# Designing a minibinder for a curlin associated repeat-containing protein

The starting design is an 89-residue minibinder that sits against the strands of a curlin associated repeat-containing protein from Caenimonas koreensis.

Target: MLTASAFAQTVYGSGSNGYSWQTQQIGSQTYGSDNKGNSWNNQQIGNQNYGSDNRGNSWNSQQIGNQTYGSDNRGNSWNAQRIGNQTYINGTGGRTVTCQTIGFQTFCN

Starting design: DEEERRRQLEKAQREFGPAPDPGTGPYPVNFRERDFKGRRLDKEDVKRKFRPSNNVEYSPFRGPDDSEWIQVSFLTEADALNFMMSLAQ

Structure prediction before any mutation:
């Protein structure tokens, strides 16, 4: 049995209102928790991302070229297309959102 | 590079107003409450919808059209994208 070298990285953070959190990445897995009883995990496998938390939520996405498709366990689905600095998003029920990234800031409307 | 980034940021400030510096994450997403049916995306809705999967710091600011914008900052690009997708729900 071959044991792959695991790259464990722990990141800690805090917000201005006493909120604190941490994440730990081990291989393709990211585990997170905060000081409010929330925990979550993500797994990145190639172009696919899977996530879940301790509240019964789960979600997934897949990136193909400049498009990302996703869905969750609440009946929602969406796709996003990135063109230049703009991201066009179509979601459940036909709602759309356009986001523009300018510098390090992203603005959605 | 840096000059292009500066020019783009100045354009954003003219169009959207001064956005706050990102708090705990490098991937800020800014949105206007009125564009997303304001009453349904208040502070409690943001905390409830995105608390488990990201490091959310809710930072309101006022744009040039006197509208209130909200910045939510994320640790990863994937989390920011997931949030942007949820705005379309």
């Amino acid at each position: 049995m071959l044991t792959a070298s695991a790259f464990a990285q722990t990141v800690y953070g805090s917000g201005s209102n006493g909120y604190s959190w941490q994440t730990q990445q081990i291989g393709s897995q990211t585990y997170g928790s905060d000081n409010k009883g929330n925990s979550w995990n993500n797994q990145q496998i190639g172009n696919q991302n899977y996530g879940s938390d301790n509240r019964g939520n789960s979600w997934n996405s897949q990136q193909i070229g400049n498009q990302t498709y996703g869905s969750d366990n609440r009946g929602n689905s969406w796709n996003a297309q990135r063109i230049g600095n703009q991201t066009y998003i179509n979601g459940t029920g036909g709602r759309t959102v356009t986001c523009q990234t300018i510098g390090f800031q992203t603005f959605c409307n | 590079d840096e000059e292009e980034r500066r020019r783009q940021l100045e354009k954003a400030q003219r169009e959207f107003g001064p956005a706050p510096d990102p708090g705990t994450g490098p991937y800020p997403v800014n949105f206007r409450e009125r564009d997303f049916k304001g009453r349904r995306l208040d502070k409690e809705d943001v905390k409830r919808k995105f608390r488990p999967s990201n490091n959310v710091e809710y930072s309101p600011f006022r744009g040039p059209d006197d509208s209130e914008w909200i910045q939510v900052s994320f640790l990863t690009e994937a989390d920011a994208l997931n949030f942007m997708m949820s705005l379309a729900q």

The binder's first strand pairs with the backbone of target T106 and C108, while its first helix touches target I102 and F107. Its third helix lies across target T68, W78, I89 and V97. All structures and binding effects here come from computer models of the interface, not from measurements. Residues are the binder's unless identified as the target's, and each mutant is compared with the working design, the best one so far.

1. Is L81Q likely to strengthen binding? No, it is probably neutral, and L81 stays. This third-helix leucine rests on target T68, whereas glutamine finds no steady partner. Q89 gains a hydrogen bond to the backbone of target S77, which may offset the loss.

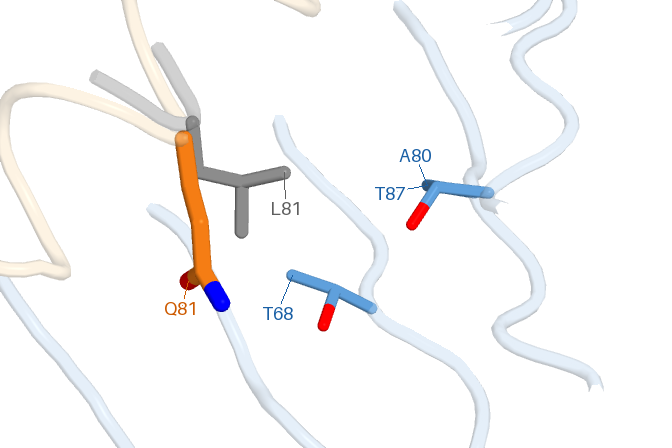
L81Q near target T68, A80 and T87, with the old side chain gray, the new one orange and target residues blue. These views use one predicted model apiece and draw its polar contacts as dashes; only those that persist from model to model count as bonds in the text.

2. True or false: P28N would cost the binder some binding. False; it gains predicted binding and is kept. The first-strand proline already pairs with the backbone of target T106, and asparagine extends that pairing to target F104. Proline lacks a backbone NH, so supplying one plausibly helps the strands join.

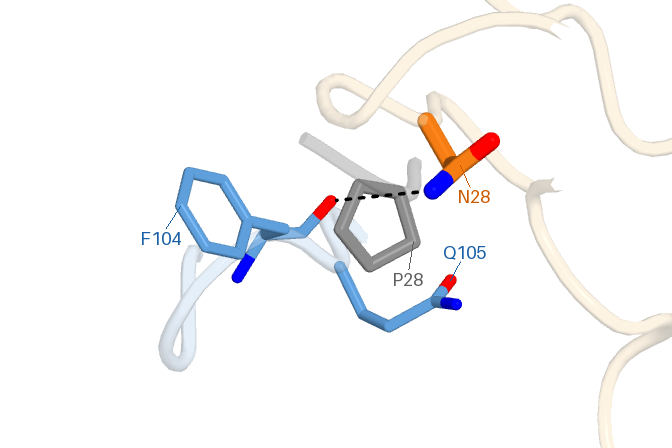
P28N beside target F104 and Q105.

3. Is F36P with E57S an upgrade over the working design? No, it is a predicted sideways move and is dropped. Loop residue 36 gives up target V97 and N109, and second-strand residue 57 loses its faint contact with target S16 and N17. The binder shifts, and new contacts, including a salt bridge from E33 to target R95, may compensate.

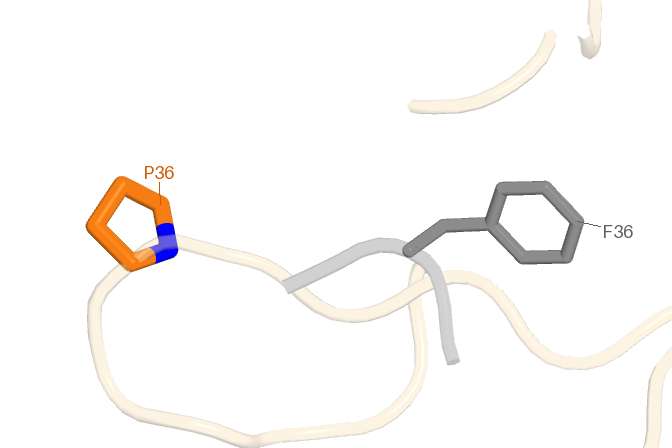
F36P, with the old binder overlaid on the new pose and no target residue near enough to draw.

4. Is A12L with N55A likely to strengthen binding? Yes, likely, and both carry forward. In the first helix, leucine keeps alanine's contact with target F107 and also reaches target I102. Loop residue 55 eases off target Y19, while S53 gains contacts with target W40 and D53. Fuller hydrophobic packing may help, but neither replacement can take sole credit.

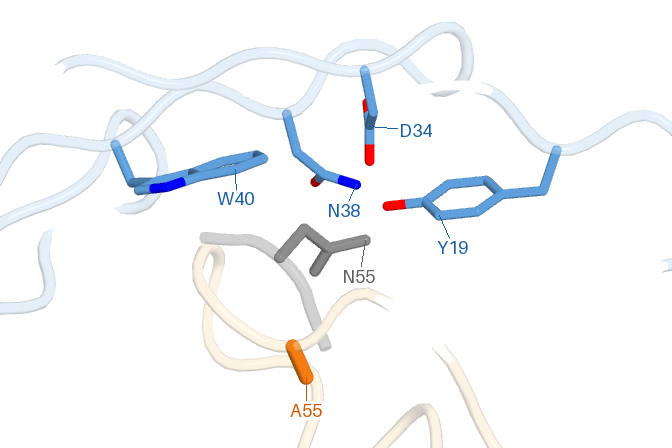
N55A among target Y19, D34, N38 and W40.

5. True or false: L12M with S53Q would cost some binding. True, the model predicts a loss, and the pair is discarded. Methionine loses leucine's hold on target I102 and F107. In the loop, glutamine exchanges target W40 and a hydrogen bond to target D53 for contact with target W59. The binder moves, and either replacement could be responsible.

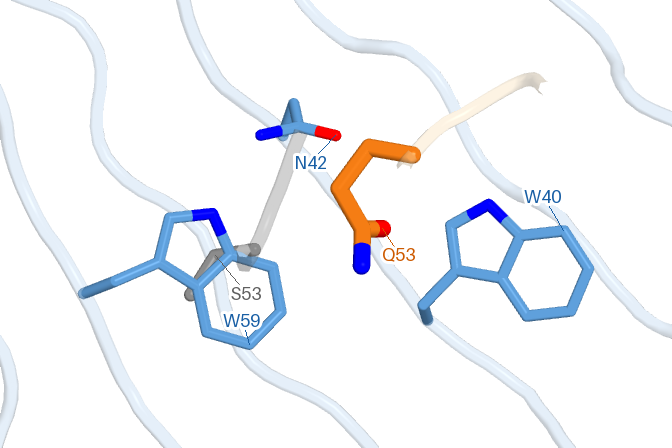
S53Q near target W40, N42 and W59, with the old binder overlaid on the new pose.

6. Is P52R an upgrade for binding? No, it is a predicted downgrade, so P52 stays. The loop proline has no steady partner, while arginine touches target N57 and W59 and forms a hydrogen bond to target N42 through its backbone. However, the binder shifts and S53 loses target W40 and D53, possibly a poor exchange.

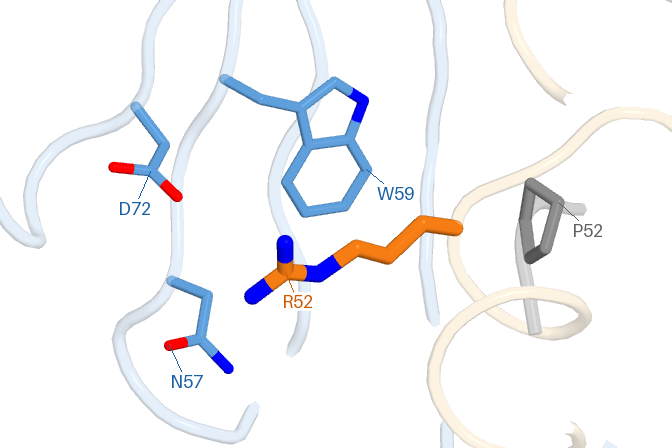
P52R near target N57, W59 and D72, with the old binder overlaid on the new pose.

7. Is P20V likely to strengthen binding? Yes, likely, and it joins the working design. This loop proline only grazes target Q105, whereas valine settles against target Q105 and F107. Its compact, branched side chain seems to suit the aromatic surface. Q8 also gains a hydrogen bond to target N85.

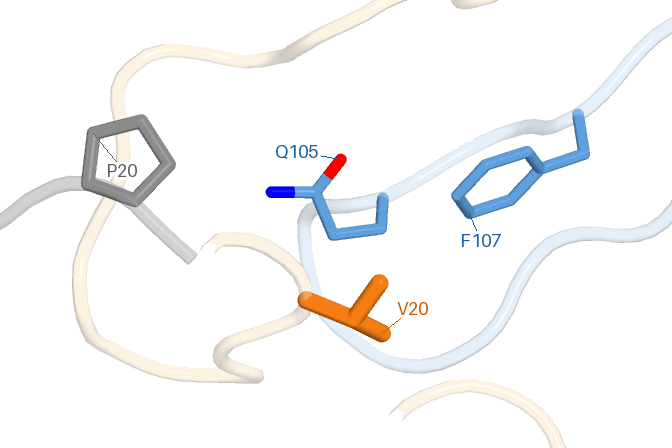
P20V beside target Q105 and F107, with the old binder overlaid on the new pose.

8. True or false: with V20 in place, P52R would cost some binding. True, the predicted loss is large, and proline stays. Unlike proline, arginine reaches target N42 and W59 and forms a salt bridge with target D72. Yet V56 leaves target W21, and M85 loses its backbone hydrogen bond to target W78. Both P52R mutants suggest that proline helps by shaping the loop.

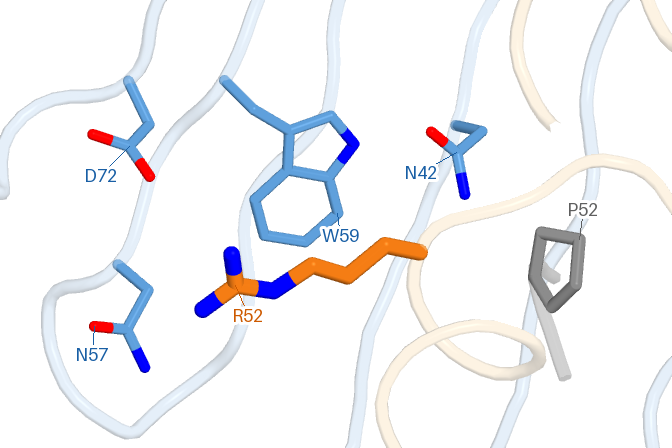
P52R near target N42, N57, W59 and D72, with the old binder overlaid on the new pose.

9. Is N28F with L75F an upgrade? No, it is a steep predicted downgrade and is rejected. Residue 28 keeps its strand pairing and adds packing against target F104, while loop residue 75 keeps target W21 and T23 and adds target W40. But Q8, L12 and V20 lose target N85, I102 and F107, respectively. One or both bulky rings may disturb the wider fit.

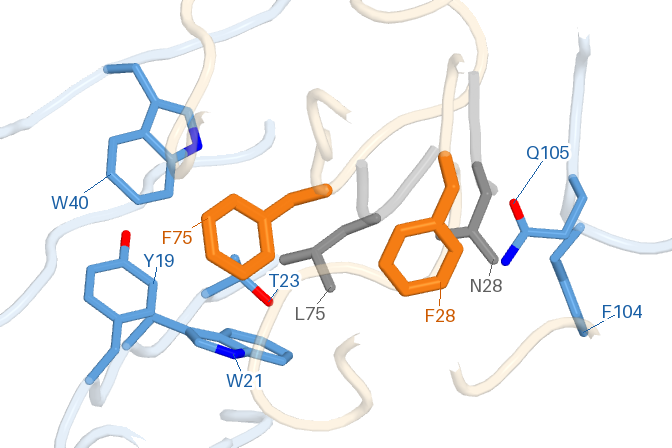
N28F and L75F with target Y19, W21, T23, W40, F104 and Q105.

10. Is L9F with L81A likely to strengthen binding? No, it probably weakens it greatly, and both leucines stay. First-helix residue 9 touches target I102 either way. Alanine loses target T68, and nearby hydrogen bonds to target S61 and W78 disappear. L81Q gave up target T68 without apparent cost, so that loss alone is a doubtful explanation.

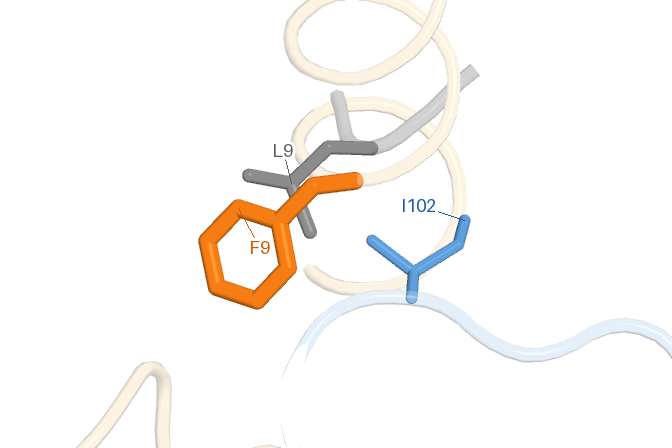
L9F beside target I102.

11. True or false: P26L would cost some binding. True, much predicted binding is lost, so P26 remains. Both side chains merely brush target F104 from this loop. V20 loses target F107, and R51 approaches the similarly charged target R55. Proline's rigidity may matter for positioning the adjoining strand.

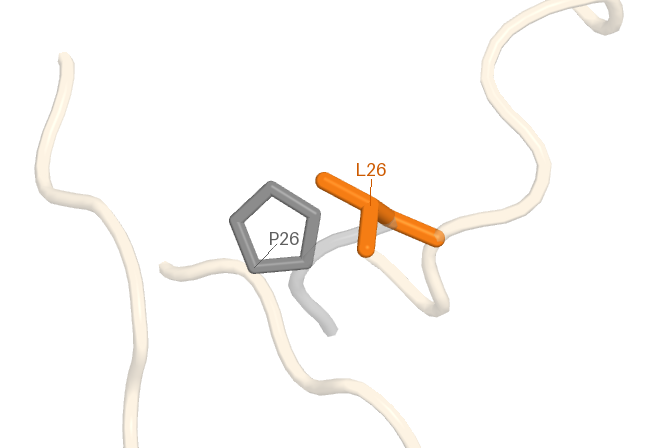
P26L, with no target residue near enough to draw.

12. Is P26Y with Y27I an upgrade? No, it is a large predicted downgrade and is dropped. P26 skims target F104 and first-strand Y27 leans on it, but neither replacement holds a steady contact. The binder shifts, and its first helix loses contacts with target N85, I102 and F107. Given P26L, removing proline may explain much of this.

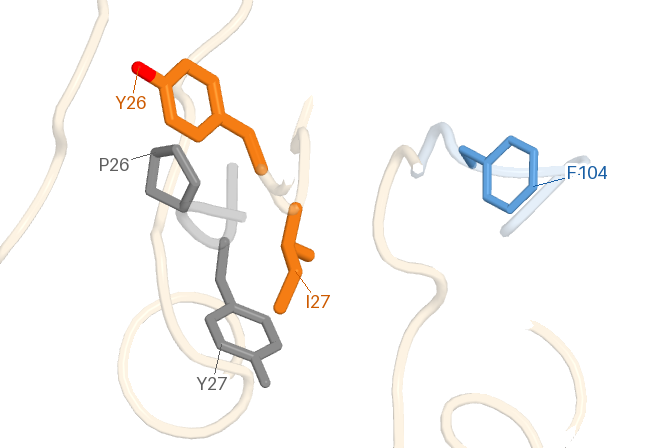
P26Y and Y27I near target F104.

13. Is M84L with L87F likely to strengthen binding? No, it probably weakens it sharply, and neither is kept. In the third helix, M84 nestles against target T87, C99 and T106, and L87 meets target C108. The mutant cannot be placed reliably, so its contacts are unknown. Branched leucine or bulky phenylalanine may fit this patch poorly.

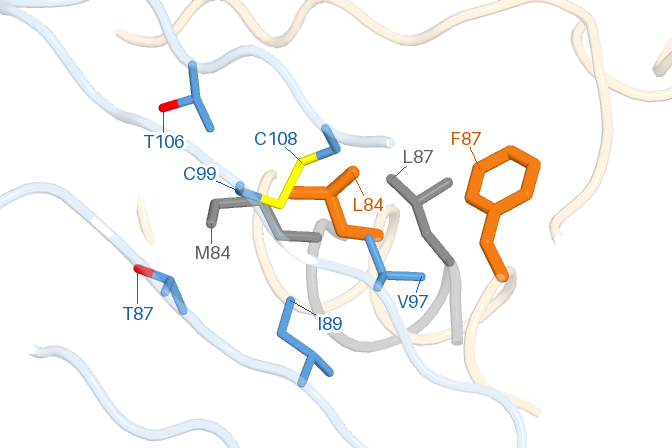
M84L and L87F overlaid on the earlier pose, near target T87, I89, V97, C99, T106 and C108.

14. True or false: N54S with Q71W would cost some binding. True, a heavy loss is predicted, and the working design stands. Loop residue N54 lies against target W40, and third-strand Q71 lightly touches target Q105. The model finds no trustworthy arrangement for the mutant, so contacts cannot explain the result.

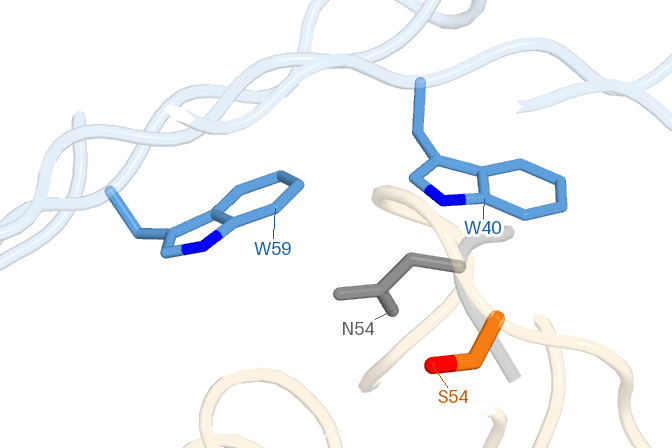
N54S overlaid on the earlier pose, near target W40 and W59.

15. Is P22D an upgrade? No, it is a predicted downgrade, and P22 stays. Aspartate loses the loop proline's glancing contact with target F104, while V20 parts from target F107 and N82 from target S61. A looser loop or the added charge could be the cause.

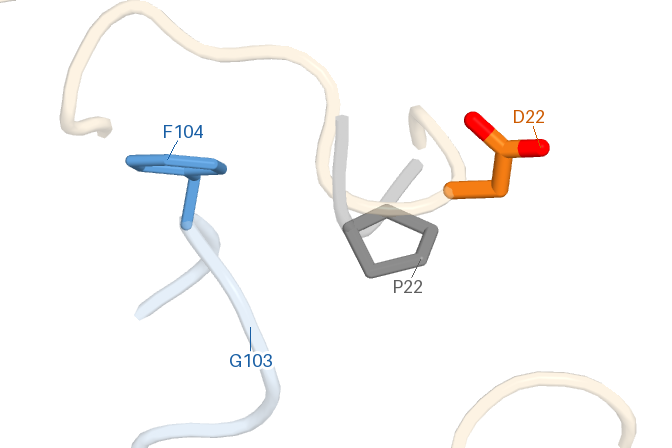
P22D near target G103 and F104.

16. Is T24P with M85G likely to strengthen binding? Yes, likely, and both are kept. Loop residue 24 loses its faint contact with target F104. In the third helix, methionine covers target T68, W78, A80 and I89, whereas glycine only grazes target W78 and I89. The binder resettles: D79 forms a hydrogen bond to target W59, L81 reaches target W78, and M84 meets target C108. Less bulk may let the helix seat better, or proline may steady the loop; their effects cannot be separated.

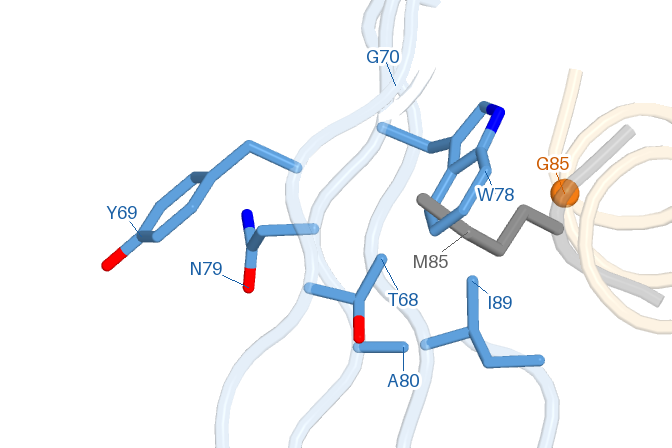
M85G among target residues including T68, W78, A80 and I89.

The best design overall carries A12L, P20V, T24P, P28N, N55A and M85G. It is predicted to bind far better than the starting design, with a confidently modelled interface.

Final design: DEEERRRQLEKLQREFGPAVDPGPGPYNVNFRERDFKGRRLDKEDVKRKFRPSNAVEYSPFRGPDDSEWIQVSFLTEADALNFMGSLAQ

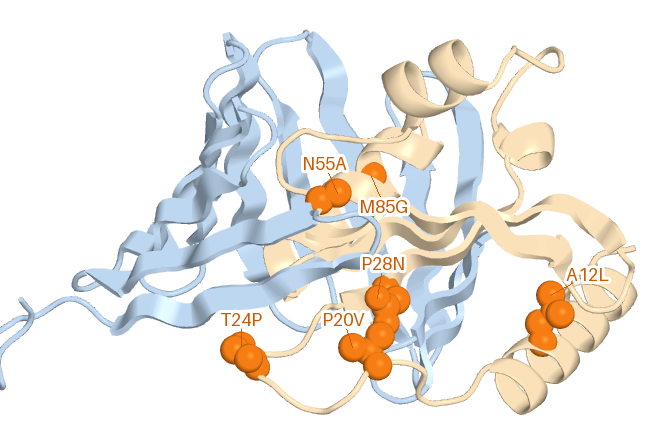
The final complex, with the target pale blue, the binder pale orange and side chains that differ from the start as orange spheres.

The predictions favor a binder that pairs with the strand edge at target F104, T106 and C108, here through N28 and N30, with asparagine preferred to proline at 28. Nonpolar and aromatic side chains flank this pairing: L12 and F16 cover target F107, and Y27 meets target F104. Valine is favored at 20, although its contacts do not persist in the final model.

Across the sheet, the favored design sets hydrophobic L81, M84 and A88 against the target, with V56 and L75 on target W21. Acidic E77 pairs with target R82, and D79 forms hydrogen bonds to target N42 and W59. Small residues do well at 55 and 85, each tested only alongside another replacement.

The predictions argue against replacing the loop prolines at 22, 26 and 52, however little they touch the target. They also disfavor every mutant that introduces an aromatic ring, though all of those carry paired replacements. A new local contact appears to be worth little if it unsettles the rest of the interface.